The target was the RelE/StbE replicon stabilization toxin: MRHSFEVSKSLEKEMEKLQKKNKRRFEALLSKMGEILDNPYHFKPLRHDMKGLRRVHIDKSFVLVFEIVEAENKVIFWDIAHHDDIYK

The starting binder was a nanobody: QVQLVESGGGVVQPGRSLRLSCAASGFTFSVSEMGWYRQAPGKQRELVASIFATNALTNYADSVKGRFTISRDNSKNTMYLQMNSLKPEDTAVYYCAKIDRYSPYGLKLYWGQGTQVTVSS

Predicted complex (target, then binder):
Amino acid sequence: MRHSFEVSKSLEKEMEKLQKKNKRRFEALLSKMGEILDNPYHFKPLRHDMKGLRRVHIDKSFVLVFEIVEAENKVIFWDIAHHDDIYK
Amino acid sequence: QVQLVESGGGVVQPGRSLRLSCAASGFTFSVSEMGWYRQAPGKQRELVASIFATNALTNYADSVKGRFTISRDNSKNTMYLQMNSLKPEDTAVYYCAKIDRYSPYGLKLYWGQGTQVTVSS
């Protein structure tokens, strides 16, 4: 069952930059967003996830940060970051 | 500046189909959240469907699920709404919108001029 979604303006702006600078990573991000909406619970949160956020790799170096709002059956896509920056 | 121009509205009989188009300019269309809203006389404007970036990332209001399909063609900077199995309660002015979400509580909408859809026997 498909979740509804929202995309933060911050992520939208990063995706504009990514589309120009790294089209392969941009397309991987879009594909992963679609997979998340089809089954967001397939992607387990990290044990150290702060504030209920979930993280999933889009490639070897970058992760997509998202949140499941269970009461609304909705996913919020928050940010993309280098995986080294996420665990700090 | 954001410009949005709707087309494709008209008068049709119940059970028929219409396809709305929204031509967009003034922003990076291919990485935008866009939507169709509608407003019936005496009612509040309501979201019908929204789409982000690709045809795989879509939302629908419950009242139109299975009948309406939102889509986009990024090469033409155009968003579409295919409306099948139209009912009299779908009668409204339909608006194309660009949706900017600045926070969980902050939303800004840029509107087109609207196109009338009338479903009557």

Computation, not measurement, supplied every structure and every verdict on whether a substitution strengthened, weakened or maintained binding.

The first design changed leucine 57 to valine in the nanobody's CDR2, a substitution expected to hurt. In the starting sequence, which served as the parent, Leu57 lay against the target's Phe5 and Met33. With valine, the model could not place the binder reliably. Valine is also hydrophobic but one carbon shorter, so it may have failed to reach those residues. The parent kept its leucine.

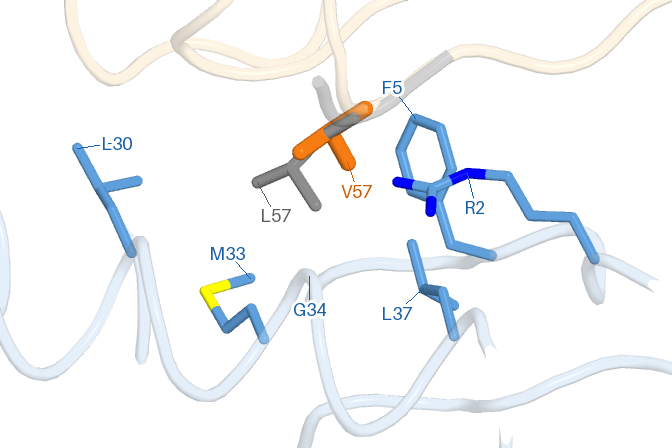
Leucine 57 to valine, with the old side chain in gray, the new one in orange and target residues, including Phe5 and Met33, in blue. Only one of the repeated predictions is pictured each time, with dashes for its possible hydrogen bonds; a bond that most other predictions lack is treated as absent in the text.

Changing leucine 57 to tyrosine also made binding less likely, by the model. The ring retained the target's Phe5 and Met33, reached Leu30, Gly34 and Leu37, and hydrogen-bonded to the backbone of Leu30 and Gly34. Meanwhile, the binder's Thr54 lost its contact with target Leu30. That loss may have mattered, but the contacts did not readily explain why so well-connected a side chain fared worse. It was not adopted.

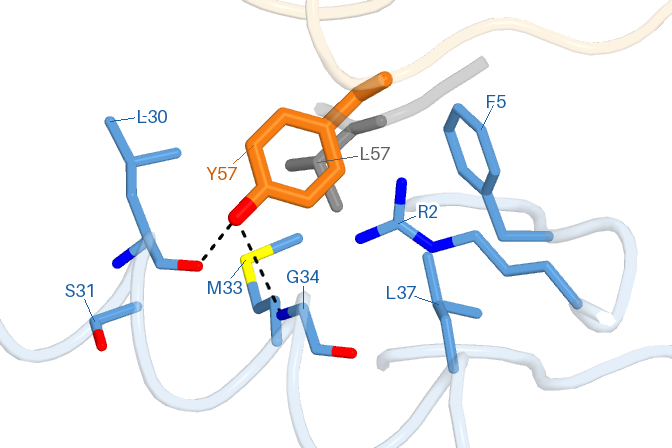
Leucine 57 to tyrosine, beside the target's Phe5, Leu30, Met33, Gly34 and Leu37.

Further along CDR2, asparagine 59 to leucine was expected to hurt badly. The parent's Asn59 rested on the target's Ser4 and Phe5, in a strand, and formed a hydrogen bond to the Phe5 backbone. Leucine's side chain cannot make that bond, a plausible reason why this design had no dependable bound structure. Asparagine stayed.

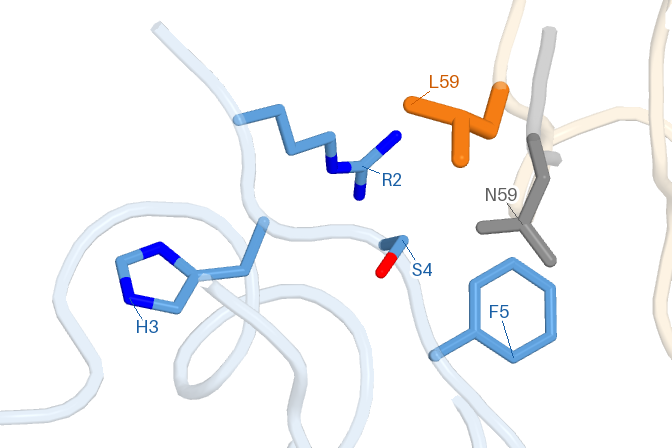
Asparagine 59 to leucine, with the target's Arg2, His3, Ser4 and Phe5.

A design carrying threonine 54 to lysine, in the same loop, was less likely to bind according to the model and was set aside. Thr54 had touched Leu30 on a target helix, whereas the lysine variant's position on the target was uncertain. A long, charged side chain was probably a poorer neighbour for that hydrophobic residue than compact threonine.

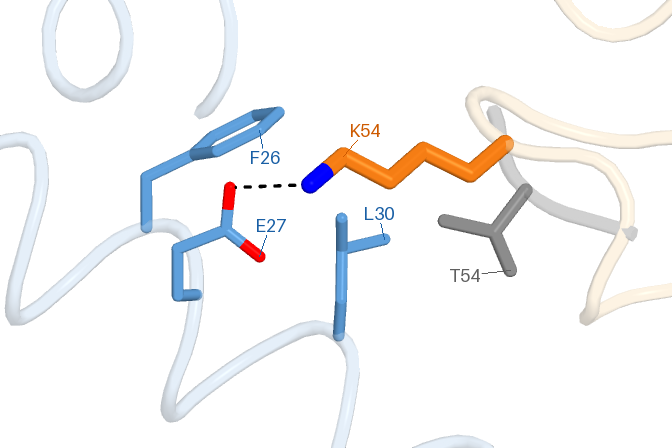
Threonine 54 to lysine, near the target's Phe26, Glu27 and Leu30.

In CDR1, valine 31 to lysine sharply reduced the modelled likelihood of binding. Val31 nestled among the target's helical residues Met15, Glu16, Gln19 and Phe26. Lysine might in principle have paired with Glu16, but no convincing complex emerged, suggesting that the site could not accommodate its length or its charge. The parent was unchanged.

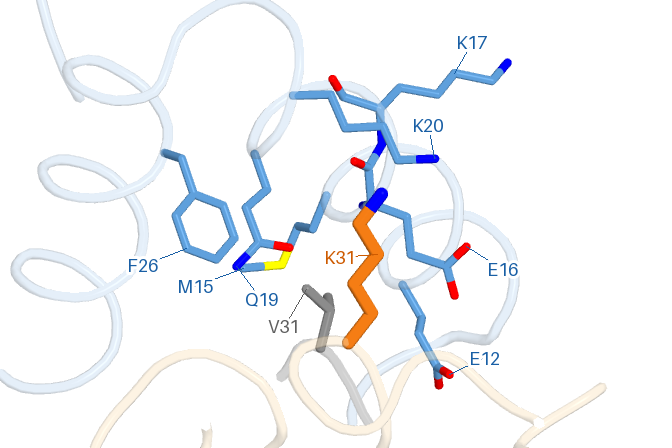
Valine 31 to lysine, with the variant overlaid on the parent's pose among the target's Met15, Glu16, Gln19 and Phe26.

Back in CDR2, the model expected phenylalanine 52 to methionine to hurt a great deal. The Phe52 ring sat on a hydrophobic patch formed by the target's Phe5 and Val7, from a strand, and Met15 and Met33, from helices. The methionine design gave no trustworthy pose and was dropped. Although nonpolar, its slender, flexible side chain presumably could not cover the patch as a flat ring did.

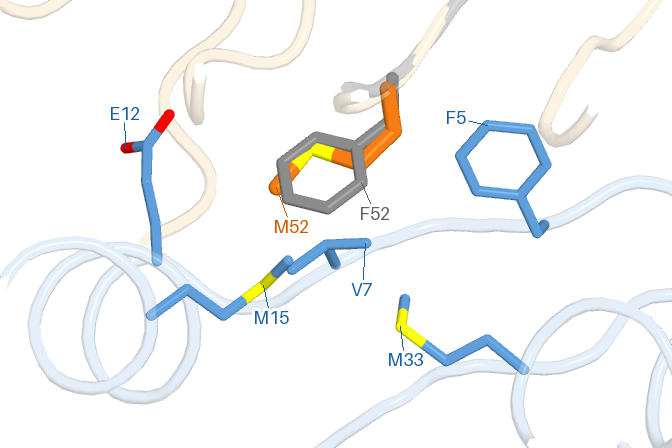
Phenylalanine 52 to methionine, with the target's Phe5, Val7, Met15 and Met33.

Valine 31 to isoleucine left the nanobody less likely to bind, by the model, and was not kept. The substitution added just one carbon where valine had met the target's Met15, Glu16, Gln19 and Phe26, yet the binder's placement became unreliable. Together with the lysine result, this suggested little spare room at this CDR1 position.

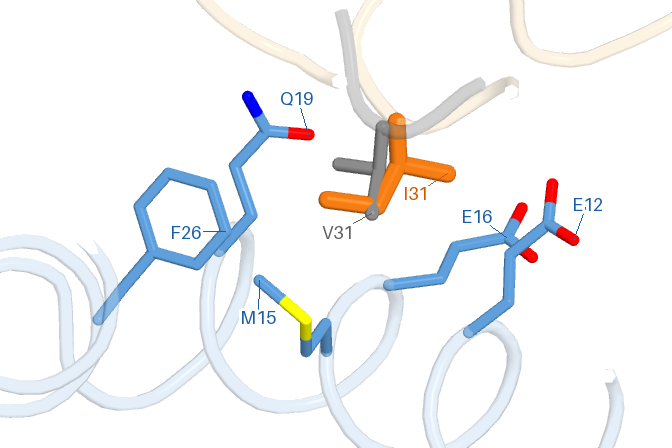
Valine 31 to isoleucine, among the target's Met15, Glu16, Gln19 and Phe26.

In CDR3, tyrosine 102 to glutamate was expected to make little difference. Tyr102 had leaned on the target's Lys9, while glutamate only grazed it despite their opposite charges. The binder's Asp100 also stopped packing against that lysine. These packing contacts apparently contributed little, or else the added negative charge offset their loss. With nothing gained, the parent retained tyrosine.

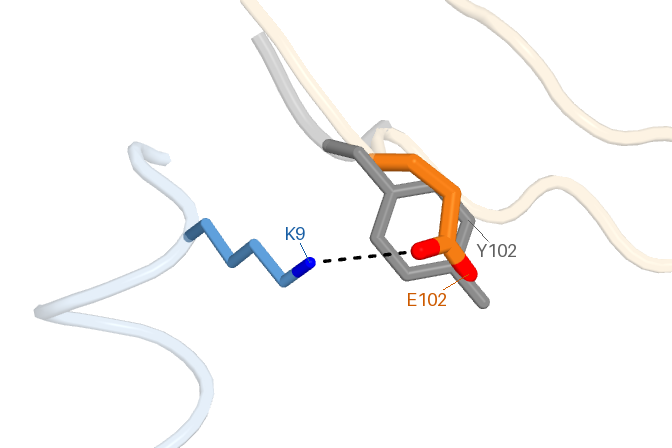
Tyrosine 102 to glutamate beside the target's Lys9, with the parent superimposed on the new pose.

With phenylalanine 52 to tyrosine, the model judged binding far less likely. The aromatic ring survived, but the arrangement against the target's Phe5, Val7, Met15 and Met33 could no longer be predicted with confidence. The sole addition was a hydroxyl, which may have crowded the patch or been buried without a hydrogen-bonding partner. Phenylalanine remained.

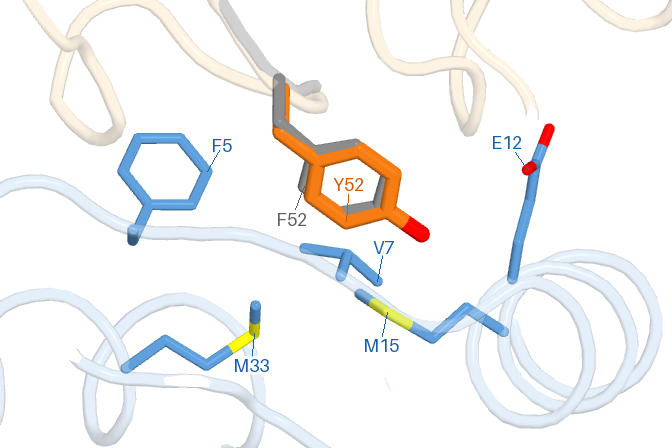
Phenylalanine 52 to tyrosine, near the target's Phe5, Val7, Glu12, Met15 and Met33.

The CDR1 substitution of serine 30 to tyrosine left predicted binding about where it was. Serine had hydrogen-bonded to the target's Gln19, and tyrosine rested against that same residue instead. One kind of contact seemed to stand in for the other, and the parent continued with serine.

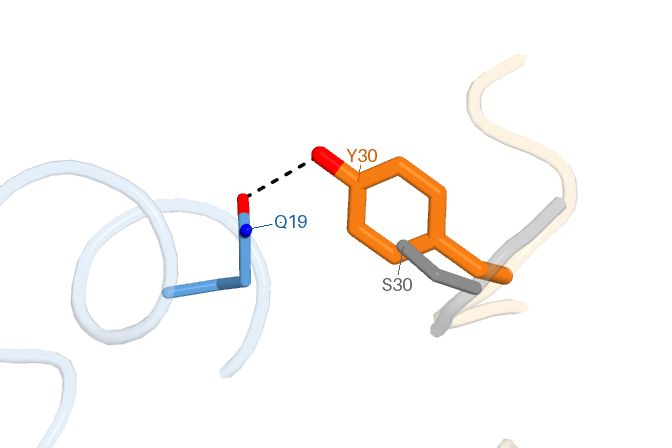
Serine 30 to tyrosine, next to the target's Gln19.

Another design changed phenylalanine 52 to isoleucine, which was expected to hurt and was discarded. No well-defined interface replaced the ring's contacts with the target's Phe5, Val7, Met15 and Met33. Branched, nonpolar isoleucine cost less than methionine or tyrosine had, but all three results pointed to a patch suited to the shape of an unsubstituted aromatic ring.

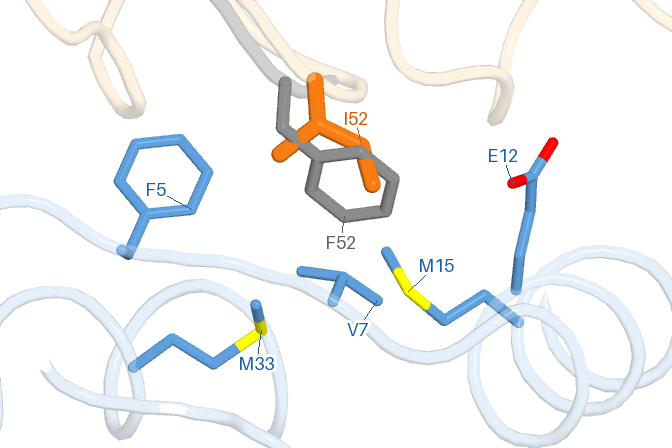
Phenylalanine 52 to isoleucine, alongside the target's Phe5, Val7, Met15 and Met33.

Leucine 57 to aspartate produced a design much less likely to bind, by the model. Where leucine had covered the target's Phe5 and Met33, aspartate offered a short, charged side chain that is costly to remove from water, and no reliable pose was found. Taken with valine and tyrosine, it implied that this position needed both hydrophobicity and roughly leucine's size. Leucine again stayed.

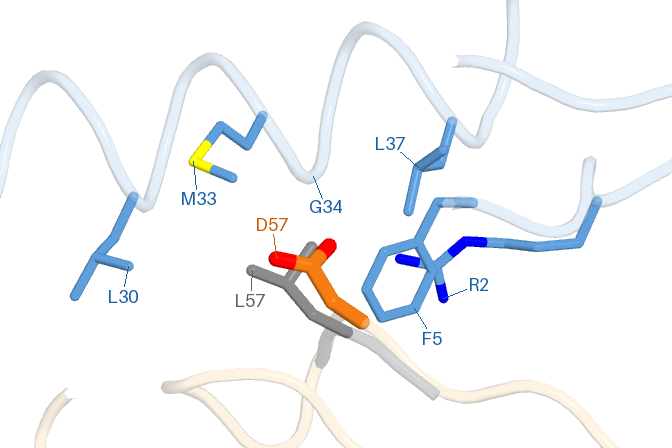
Leucine 57 to aspartate, with the variant laid over the parent's pose near the target's Phe5, Leu30 and Met33.

For asparagine 59 to valine, the prediction was that binding would suffer. The parent's contacts with the target's Ser4 and Phe5 gave way to an uncertain complex. Like leucine, valine has no polar group to offer the target's backbone, which probably accounted for the setback. It was not carried forward.

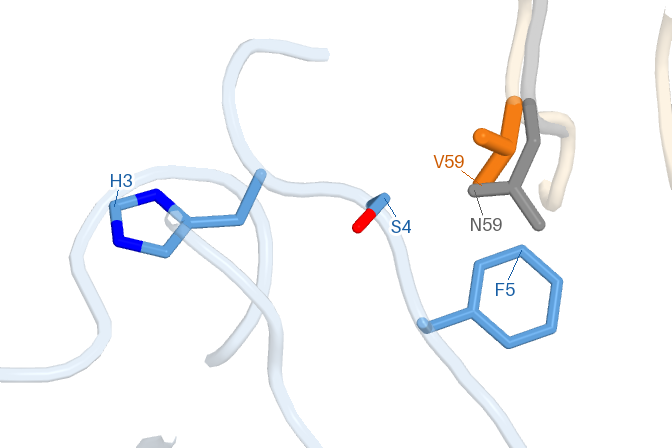
Asparagine 59 to valine, beside the target's His3, Ser4 and Phe5.

At the same position, asparagine 59 to lysine was expected to hurt severely, and the parent stood. Lysine can donate hydrogen bonds, yet the model found no secure placement for this design either. Polarity alone therefore seemed insufficient: the bond to the backbone of target Phe5 likely depended on the length and geometry of asparagine's neutral amide.

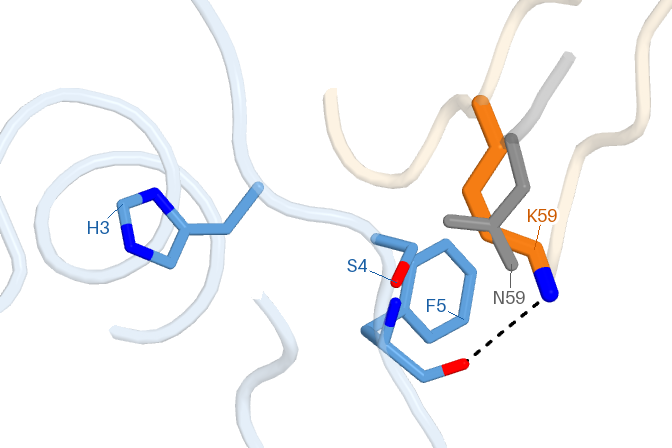
Asparagine 59 to lysine, with the target's His3, Ser4 and Phe5.

Changing valine 31 to threonine in CDR1 was expected to help, and this design became the parent. Threonine kept valine's contacts with the target's Met15, Glu16 and Phe26 but no longer touched Gln19, so the contacts alone did not explain the gain. Unlike lysine and isoleucine, it has nearly valine's size and shape, and its hydroxyl may have suited the partly polar surroundings better than a methyl group.

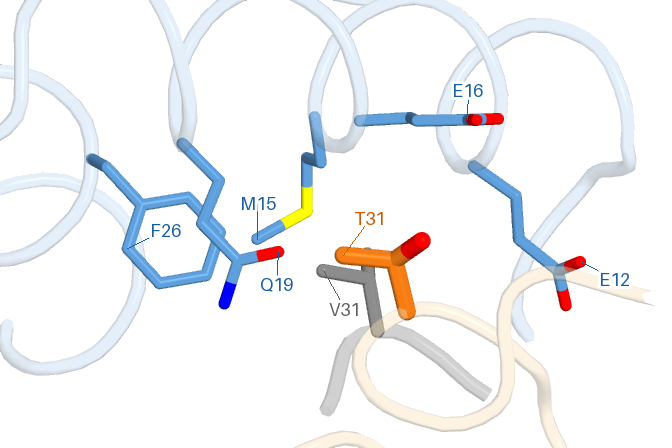
Valine 31 to threonine, among the target's Met15, Glu16, Gln19 and Phe26.

On that new parent, proline 104 to arginine in CDR3 made binding far more likely, by the model, and was retained. Proline had rested against the target's Trp78. Arginine preserved that contact and added a salt bridge to the target's Glu67, although the binder's Thr54 lost touch with target Leu30. The gain plausibly came from one long side chain doing two jobs, lying against the tryptophan while bringing a positive charge to the glutamate.

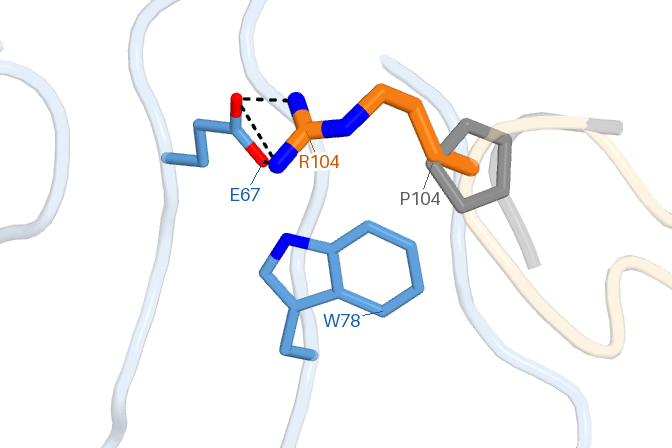
Proline 104 to arginine, with the target's Glu67 and Trp78.

The best design overall combined valine 31 to threonine with proline 104 to arginine, and was predicted to be far more likely to bind than the starting nanobody, with a confidently modelled interface.

Its sequence was: QVQLVESGGGVVQPGRSLRLSCAASGFTFSTSEMGWYRQAPGKQRELVASIFATNALTNYADSVKGRFTISRDNSKNTMYLQMNSLKPEDTAVYYCAKIDRYSRYGLKLYWGQGTQVTVSS

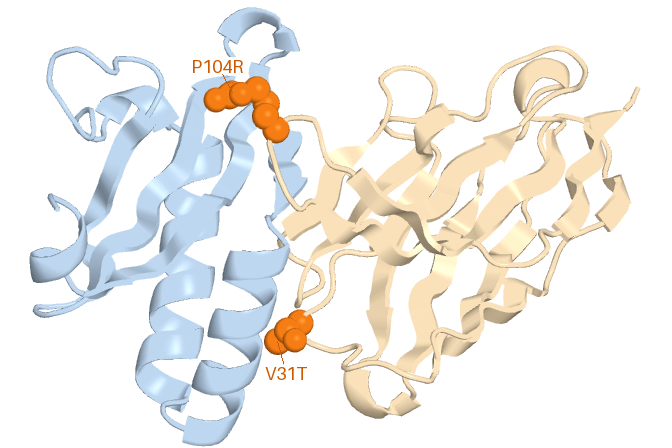
The whole final complex, with the target in pale blue, the binder in pale orange and the substituted side chains, Thr31 and Arg104, as orange spheres.

Against this target, the predictions favored a binder with a closely fitted CDR2: the plain ring of Phe52 on the hydrophobic patch around target Phe5, Val7, Met15 and Met33, the medium-sized, nonpolar Leu57 beside it, and the short amide of Asn59 bonded to the target's strand backbone. In CDR1 they preferred a small, branched residue at position 31, with threonine the best of those tried. In CDR3 they strongly favored Arg104 over proline, engaging both Glu67 and Trp78 of the target. The binder's Asp100 and Arg101 also formed salt bridges with target Lys9 and Glu6, respectively, though no substitution tested their importance.

Binder positions 30 and 102 each tolerated the one alternative tried. What the predictions disfavored was extra bulk at 31, lysine at 54, aspartate at 57, and any tested replacement for Phe52 or Asn59. Even conservative substitutions could hurt at these sites, and additional contacts, as with tyrosine at 57, did not guarantee better predicted binding.